# Nanobody mutations against a phage tail tape measure protein

The target was a phage tail tape measure protein, possibly a single domain of it: TKSYLDFDNEVTEVNSLLRESRESAKEFGDRYTQVFDYAQKASVKYGVASEQTMLGMKEMVKKGYDINQTMASMPAIFNAARASGDDFETVMSVTTSTLEQFGMISKDTNKQMEYTNKVADVLTYVA

The starting nanobody, numbered sequentially along its chain, was: QVQLVESGGGLVQAGGSLRLSCAASGRTSSFNYIGWFRQAPGKERDIVAAIFTKGDKPYYADSVKGRFTISRDNAKNTVYLQMNSLKPEDTAVYYCNAFRYSGGSGSADHSWGQGTQVTVSS

Computed backbone of the complex, before any changes:
Amino acid sequence: TKSYLDFDNEVTEVNSLLRESRESAKEFGDRYTQVFDYAQKASVKYGVASEQTMLGMKEMVKKGYDINQTMASMPAIFNAARASGDDFETVMSVTTSTLEQFGMISKDTNKQMEYTNKVADVLTYVA
Amino acid sequence: QVQLVESGGGLVQAGGSLRLSCAASGRTSSFNYIGWFRQAPGKERDIVAAIFTKGDKPYYADSVKGRFTISRDNAKNTVYLQMNSLKPEDTAVYYCNAFRYSGGSGSADHSWGQGTQVTVSS
């Protein structure tokens, strides 16, 4: 069973996965706030539960995406899930697997957004 | 189920050309993409080129742009990879891959061929 404490723990987990070896406590805390705020805003903007946003962010971070790549990619995946009618986790999994297969990973946020939009569009084919 | 059969591989001198074919049979409709991947010994399988059902423009890896052309013959359910100006680093097993993801159903399927060897000698 989930609670708001569970959400806080999920944010902390994602933030810990993003931790750099030389980051300060201030940098860690600033990123916690960034992740927390993003998840809340995305829930409002895309109509998904904050839990789903955190799950998606966690999966991307586990695959080695940094916070900027993750945030750049999430909108395309949210929109693809709504367009396809599939659940978010399924669309996330298929999209990220395809990005990896095609080698479409970039530290440039704009390129990452472009890659994810292209893949998500292809994968959510609508006749 | 869909079956993919590659052909056209072989030994060729650097600078030469080969044309790979991927014949699809079975459930051949409604692919999101059909494409070519390659795997050199000891390396990961890498994308080469893909044709998307949605959209008109094929995708090419940077390493093959301008040298390789992917095309599709819908009447024969066959996808071709024309490989020109071949280099030794193009040596690999080339695999055809078809991907079908039906929105709303949640079903995602990859089909892979058995692969065809391309060897480019210097």

All structures and binding outcomes here were computed, not measured.

Step 1. Binder alanine 108 went to serine and histidine 110 to tyrosine, both in CDR3. Computed binding went up sharply, making this the running best. His110 had only grazed target Gln101, whereas Tyr110 rested against it, perhaps thanks to its larger ring. Position 108 traded faint contact with target Val94 for faint contact with Ser97. The pose also shifted: binder Phe52 left target Lys118 and gained Thr98 and Leu123, while binder Asn32 lost a hydrogen bond to target Val122 and met Val94. Neither mutation could be credited alone.

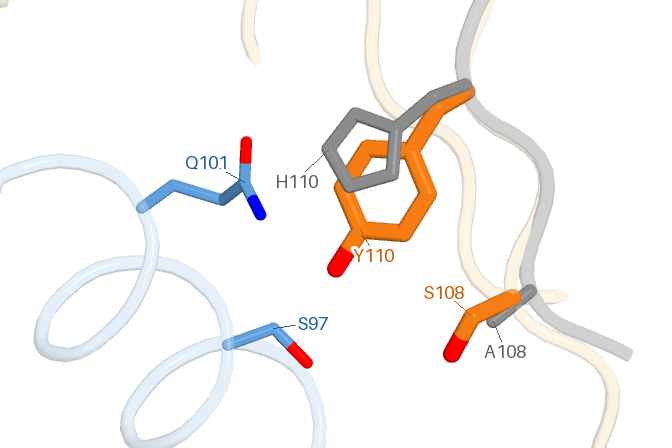
Positions 108 and 110 near target Ser97 and Gln101, with the old binder overlaid on the new pose (old side chains gray, new orange, target blue). The close-ups each come from a single predicted structure, whose polar contacts are dashed; the discussion ignores those that don't recur across predictions.

Step 2. Next came phenylalanine 31 to leucine, glycine 55 to threonine and serine 105 to glycine. Computed binding went up, and all three were carried forward. In CDR2, Gly55 had scarcely reached target Tyr125. Thr55, bearing a hydroxyl and a methyl group, lay along target Val122 through Tyr125 and hydrogen-bonded to the Val122 backbone. It was the likeliest contributor, since positions 31 and 105 made no lasting contact before or after.

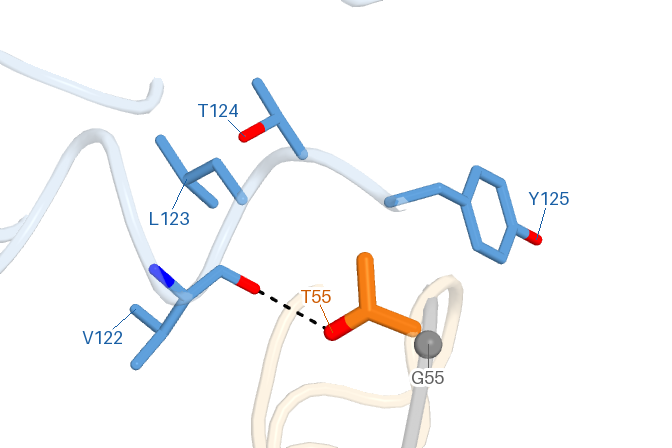
Glycine 55 to threonine, beside target Val122 through Tyr125.

Step 3. With phenylalanine 52 to leucine, tyrosine 101 to histidine and tyrosine 110 to arginine, computed binding went far down, so the running best stayed. Binder Phe52 had sat against target Thr98, Phe102, Val122 and Leu123, a largely hydrophobic patch that leucine may have filled less well. Binder Tyr101 had covered target Thr90, Ser93 and Val94, hydrogen-bonding to Ser93. No reliable pose emerged, leaving the new contacts unknown.

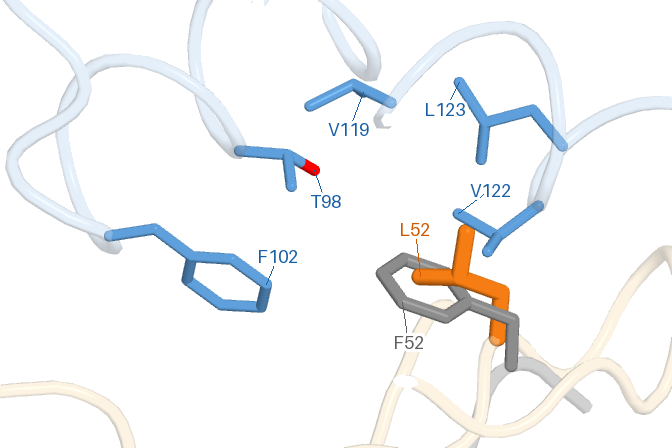
Phenylalanine 52 to leucine, overlaid on the earlier pose near target Phe102 and Val122.

Step 4. Tyrosine 33 went to asparagine, phenylalanine 52 to leucine and tyrosine 59 to glutamine. Computed binding dropped steeply, and the mutations were discarded. All three original rings, from CDR1 and CDR2, had touched target Phe102. The variant could not be placed confidently, but it plausibly lost an aromatic enclosure around that residue.

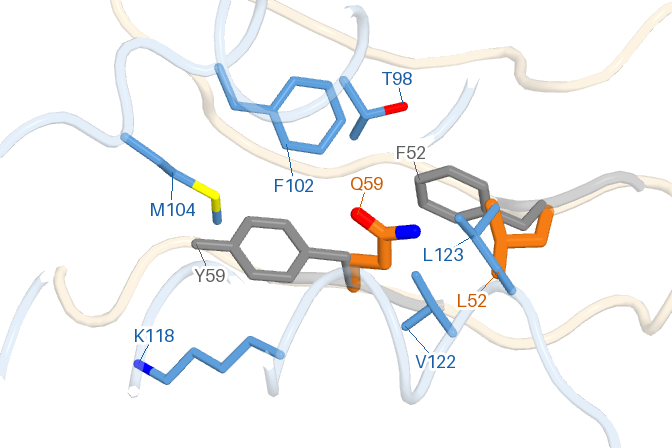
Phenylalanine 52 to leucine and tyrosine 59 to glutamine, overlaid near target Phe102 and Met104.

Step 5. Changing tyrosine 33 to aspartate and phenylalanine 52 to glutamine sent computed binding far below the running best. Charged and polar groups replaced rings beside target Phe102, where they would probably be costly to bury. There was no dependable pose to confirm this.

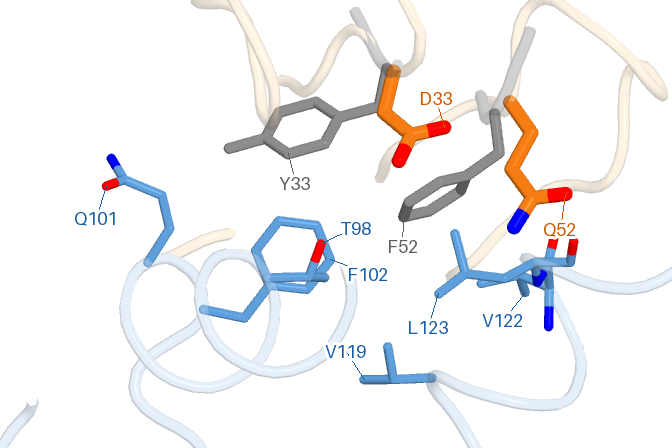
Tyrosine 33 to aspartate and phenylalanine 52 to glutamine, overlaid near target Thr98 and Phe102.

Step 6. The mutations were threonine 55 to valine, asparagine 97 to aspartate and tyrosine 110 to leucine. Computed binding went down heavily, and none was kept. Valine resembles threonine but lacks its hydroxyl, which may have mattered beside the target Val122 backbone. Binder Asn97 had lightly touched target Gln101, which Tyr110 also contacted, so with the pose unresolved, those CDR3 changes were suspects too.

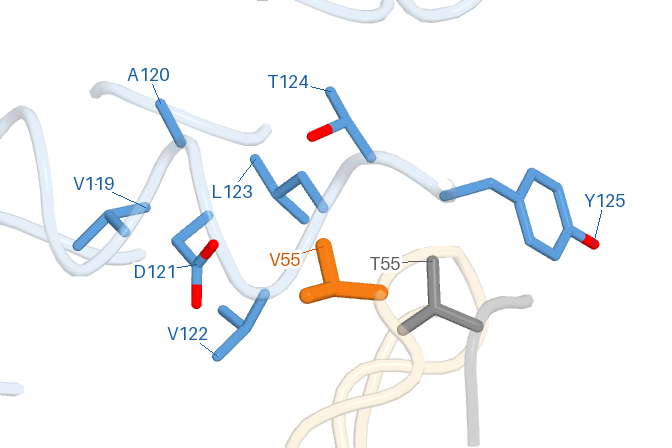
Threonine 55 to valine, overlaid near target Val122 through Tyr125.

Step 7. Phenylalanine 52 to valine was paired with lysine 57 to arginine. Computed binding fell far below the running best, with no trustworthy pose. Binder Lys57 had hydrogen-bonded to the backbone of target Asp121 and Thr124. Arginine kept the charge but perhaps not the geometry, while valine offered the hydrophobic patch much less surface.

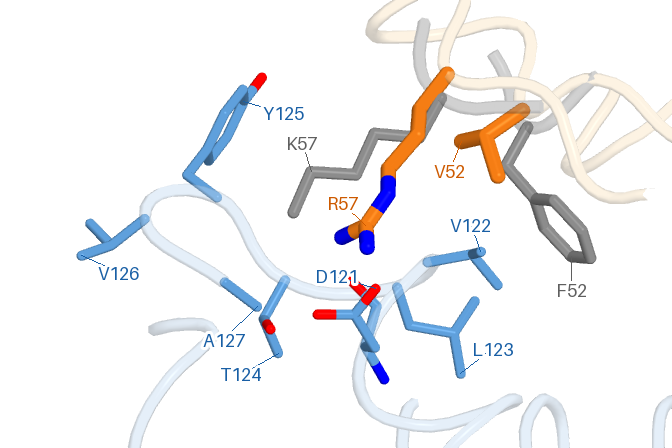
Phenylalanine 52 to valine and lysine 57 to arginine, overlaid near target Asp121 through Ala127.

Step 8. In CDR1, asparagine 32 went to methionine and tyrosine 33 to leucine. Computed binding went down sharply, and the pair was dropped. The original residues had met target Val94 and Phe102, respectively. The new contacts were uncertain, but hydrophobic character alone apparently could not replace their shapes or polar groups.

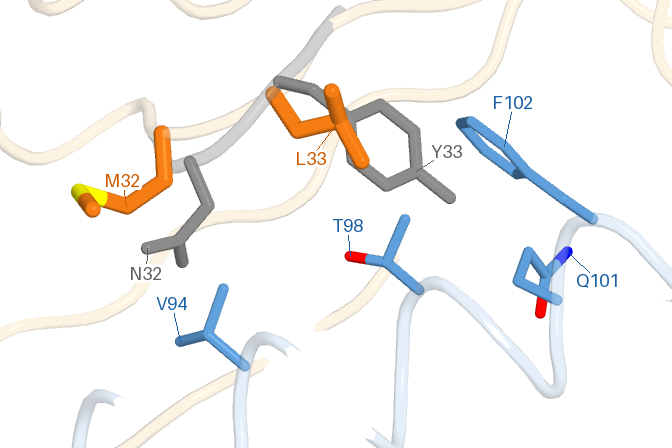
Asparagine 32 to methionine and tyrosine 33 to leucine, overlaid near target Val94 and Phe102.

Step 9. Tyrosine 59 to lysine, asparagine 97 to aspartate and tyrosine 110 to phenylalanine together drove computed binding far down, leaving the running best unchanged. Binder Tyr59 had leaned on target Phe102 and Met104, nonpolar neighbors unlikely to welcome lysine's charge. Without a clear pose, the two changes near target Gln101 remained possible causes as well.

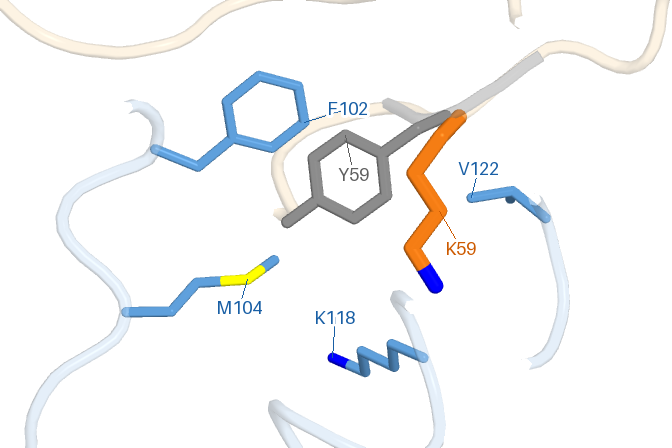
Tyrosine 59 to lysine, overlaid near target Phe102 and Met104.

Step 10. Asparagine 32 went to glutamine and tyrosine 59 to phenylalanine. Computed binding held about level, and the running best was retained. Binder Gln32 still touched target Val94, and binder Phe59 still met target Phe102 and Met104, suggesting that the ring mattered more than its hydroxyl. A new hydrogen bond from binder Tyr110 to the target Ser97 backbone brought no evident net gain.

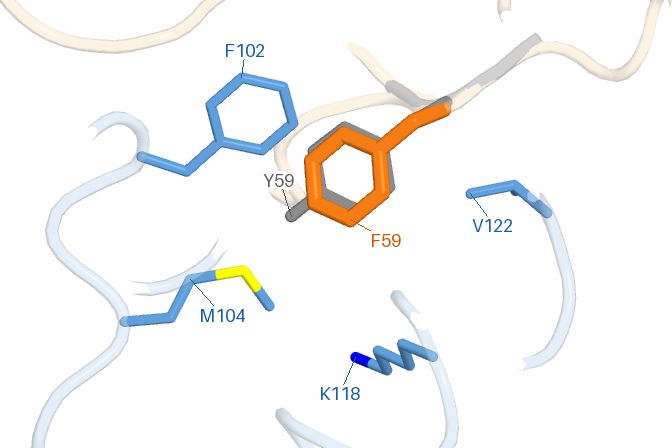
Tyrosine 59 to phenylalanine, beside target Phe102 and Met104.

Step 11. After tyrosine 33 to phenylalanine, threonine 55 to serine and serine 102 to asparagine, computed binding went down steeply, and the variant was set aside. Binder Ser55 kept the hydrogen bond to target Val122 but lost the packing along Val122 through Tyr125, suggesting a role for threonine's methyl group. Binder Tyr101 also lost its hydrogen bond to target Ser93. These losses may have outweighed binder Phe33's added contacts with target Thr98 and Gln101. Binder position 102 made no stable contact either way.

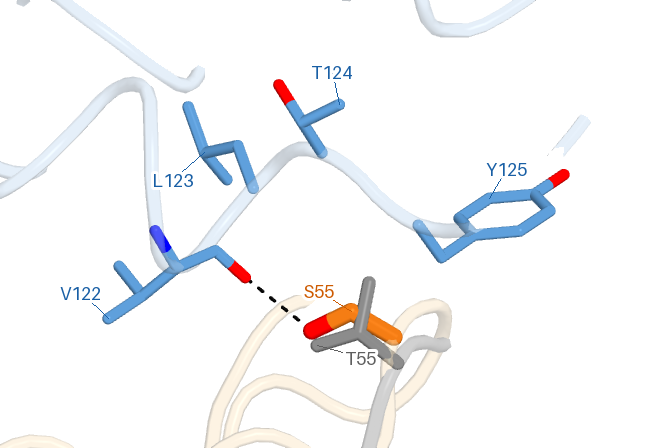
Threonine 55 to serine, beside target Val122 through Tyr125.

Step 12. This step combined tyrosine 33 to aspartate, phenylalanine 99 to tyrosine and tyrosine 110 to glutamine. Computed binding sank far beneath the running best, and the pose was uncertain. Rings facing target Phe102 and Gln101 were gone, which may have sufficed. Binder Phe99 had lain against target Val94 and Ser97, where an added hydroxyl might also have fitted poorly.

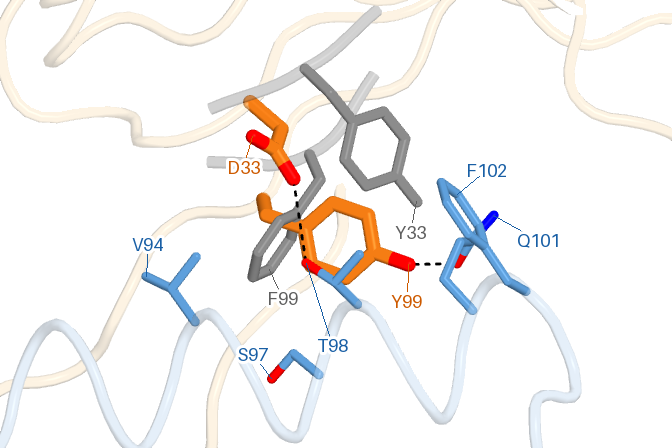
Tyrosine 33 to aspartate and phenylalanine 99 to tyrosine, near target Val94, Ser97 and Phe102.

Step 13. Phenylalanine 52 went to leucine, tyrosine 59 to histidine and asparagine 97 to arginine. A large fall in computed binding ruled the set out. No firm pose emerged, but the smaller side chains probably covered target Phe102 less well, and arginine may have crowded target Gln101.

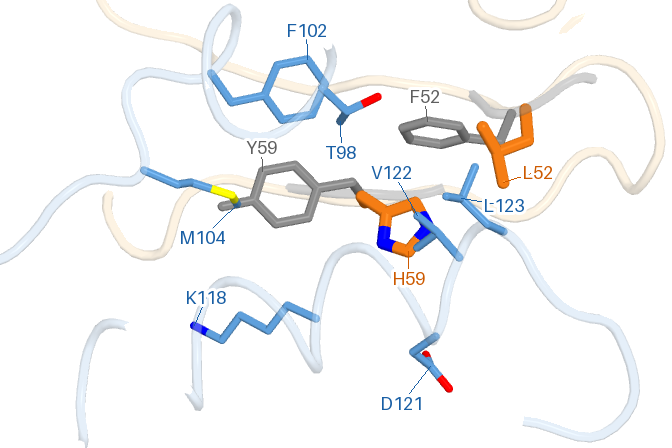
Phenylalanine 52 to leucine and tyrosine 59 to histidine, overlaid near target Phe102 and Met104.

Step 14. With tyrosine 33 to phenylalanine and threonine 55 to arginine, computed binding went far down from the running best, and the variant had no convincing placement. Long, charged arginine may not have fitted threonine's site along target Val122 through Tyr125. However, step 11 also carried binder Phe33, so losing that tyrosine's hydroxyl could have hurt both times.

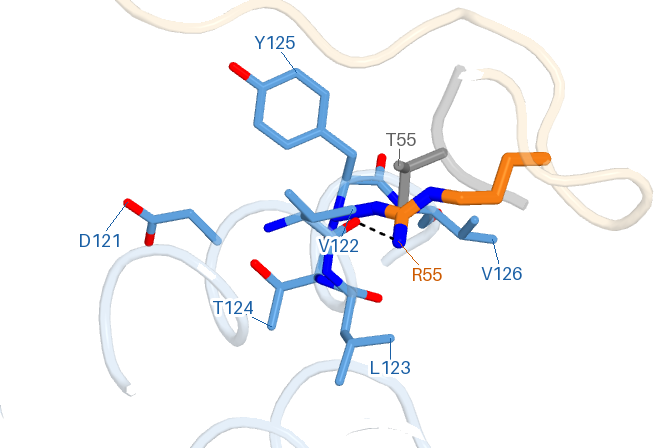
Threonine 55 to arginine, near target Asp121 through Val126.

Step 15. Phenylalanine 52 to tyrosine came with threonine 55 to aspartate and tyrosine 110 to leucine. Computed binding dropped sharply, and nothing was carried forward. With no reliable pose, possible causes included a hydroxyl in the hydrophobic patch, a negative charge near the target's backbone carbonyls, and the missing ring beside target Gln101.

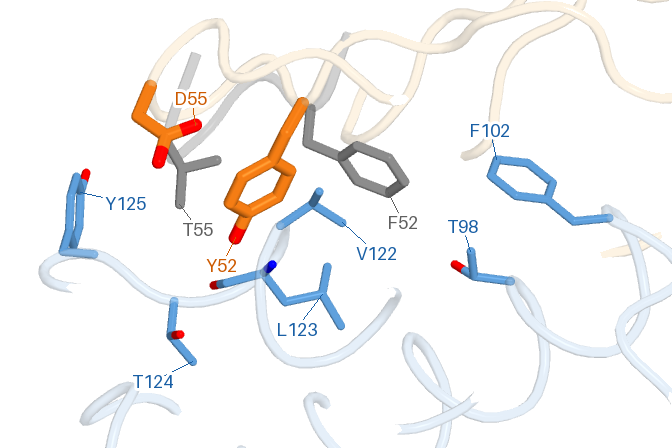
Phenylalanine 52 to tyrosine and threonine 55 to aspartate, overlaid near target Phe102, Val122 and Tyr125.

Step 16. Threonine 55 went to glycine and tyrosine 110 to arginine. Against the running best, computed binding went down greatly. Glycine left no side chain to lie along target Val122 through Tyr125, and flexible arginine replaced the ring against target Gln101. Either could have been responsible, and the new contacts were unresolved.

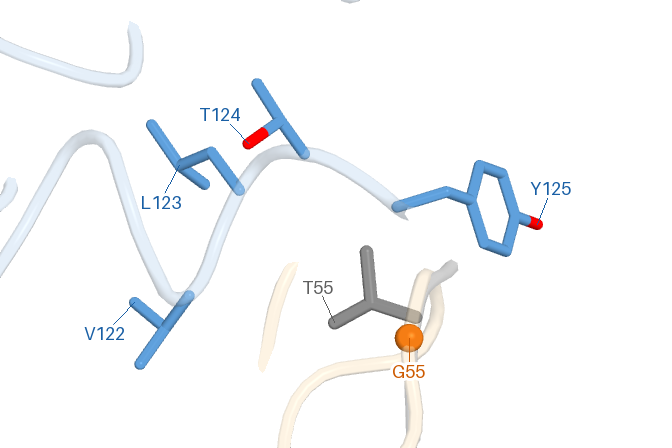
Threonine 55 to glycine, overlaid near target Val122 through Tyr125.

Step 17. Mutating tyrosine 33 to valine, phenylalanine 52 to isoleucine and tyrosine 101 to arginine took computed binding far down, and the running best stood. The pose was indeterminate. Branched side chains presumably replaced the rings around target Phe102 poorly, and arginine may not have reproduced tyrosine's fit against target Thr90, Ser93 and Val94.

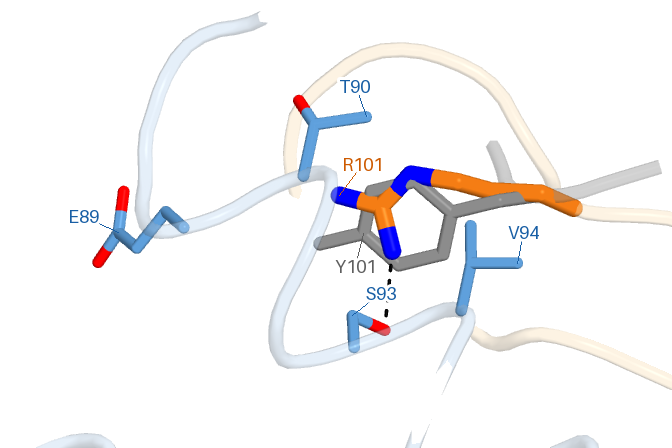
Tyrosine 101 to arginine, near target Glu89, Thr90, Ser93 and Val94.

The overall best came from step 2 and carried Leu31, Thr55, Gly105, Ser108 and Tyr110. Its computed binding was far above the start's, and its interface was predicted with moderate confidence.

Its sequence was: QVQLVESGGGLVQAGGSLRLSCAASGRTSSLNYIGWFRQAPGKERDIVAAIFTKTDKPYYADSVKGRFTISRDNAKNTVYLQMNSLKPEDTAVYYCNAFRYSGGGGSSDYSWGQGTQVTVSS

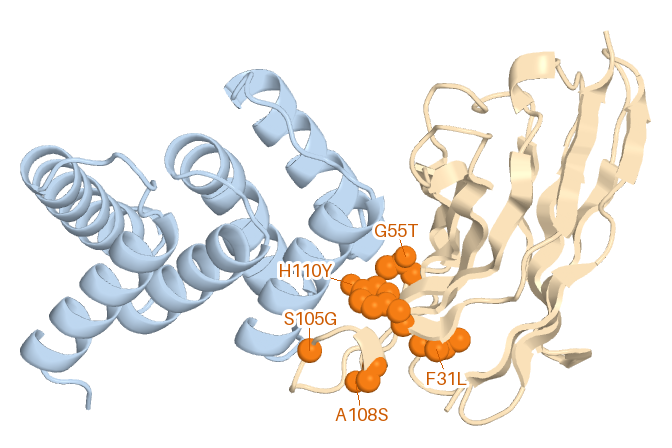
The final complex, with the target pale blue, the binder pale orange and side chains differing from the start as orange spheres.

So what did this target want? The predictions favored a hydrophobic enclosure for target Phe102, built from binder Tyr33, Phe52 and Tyr59 with framework Phe37, Ile47 and Ala50. Phenylalanine appeared acceptable at binder position 59, as did glutamine at 32. Along target Asp121 through Tyr125, they favored binder Thr55, which combined packing with a hydrogen bond, flanked by Lys57 and by Lys54, which also formed a salt bridge with target Asp86. In CDR3, they favored the rings of Phe99, Tyr101 and Tyr110 against the helical target surface from Thr90 to Gln101.

The predictions argued against exchanging these rings for smaller or charged side chains, and against replacing binder Tyr33, Phe52 or Thr55 even with close relatives. Because the mutations always came in groups, each single-position preference remained an inference.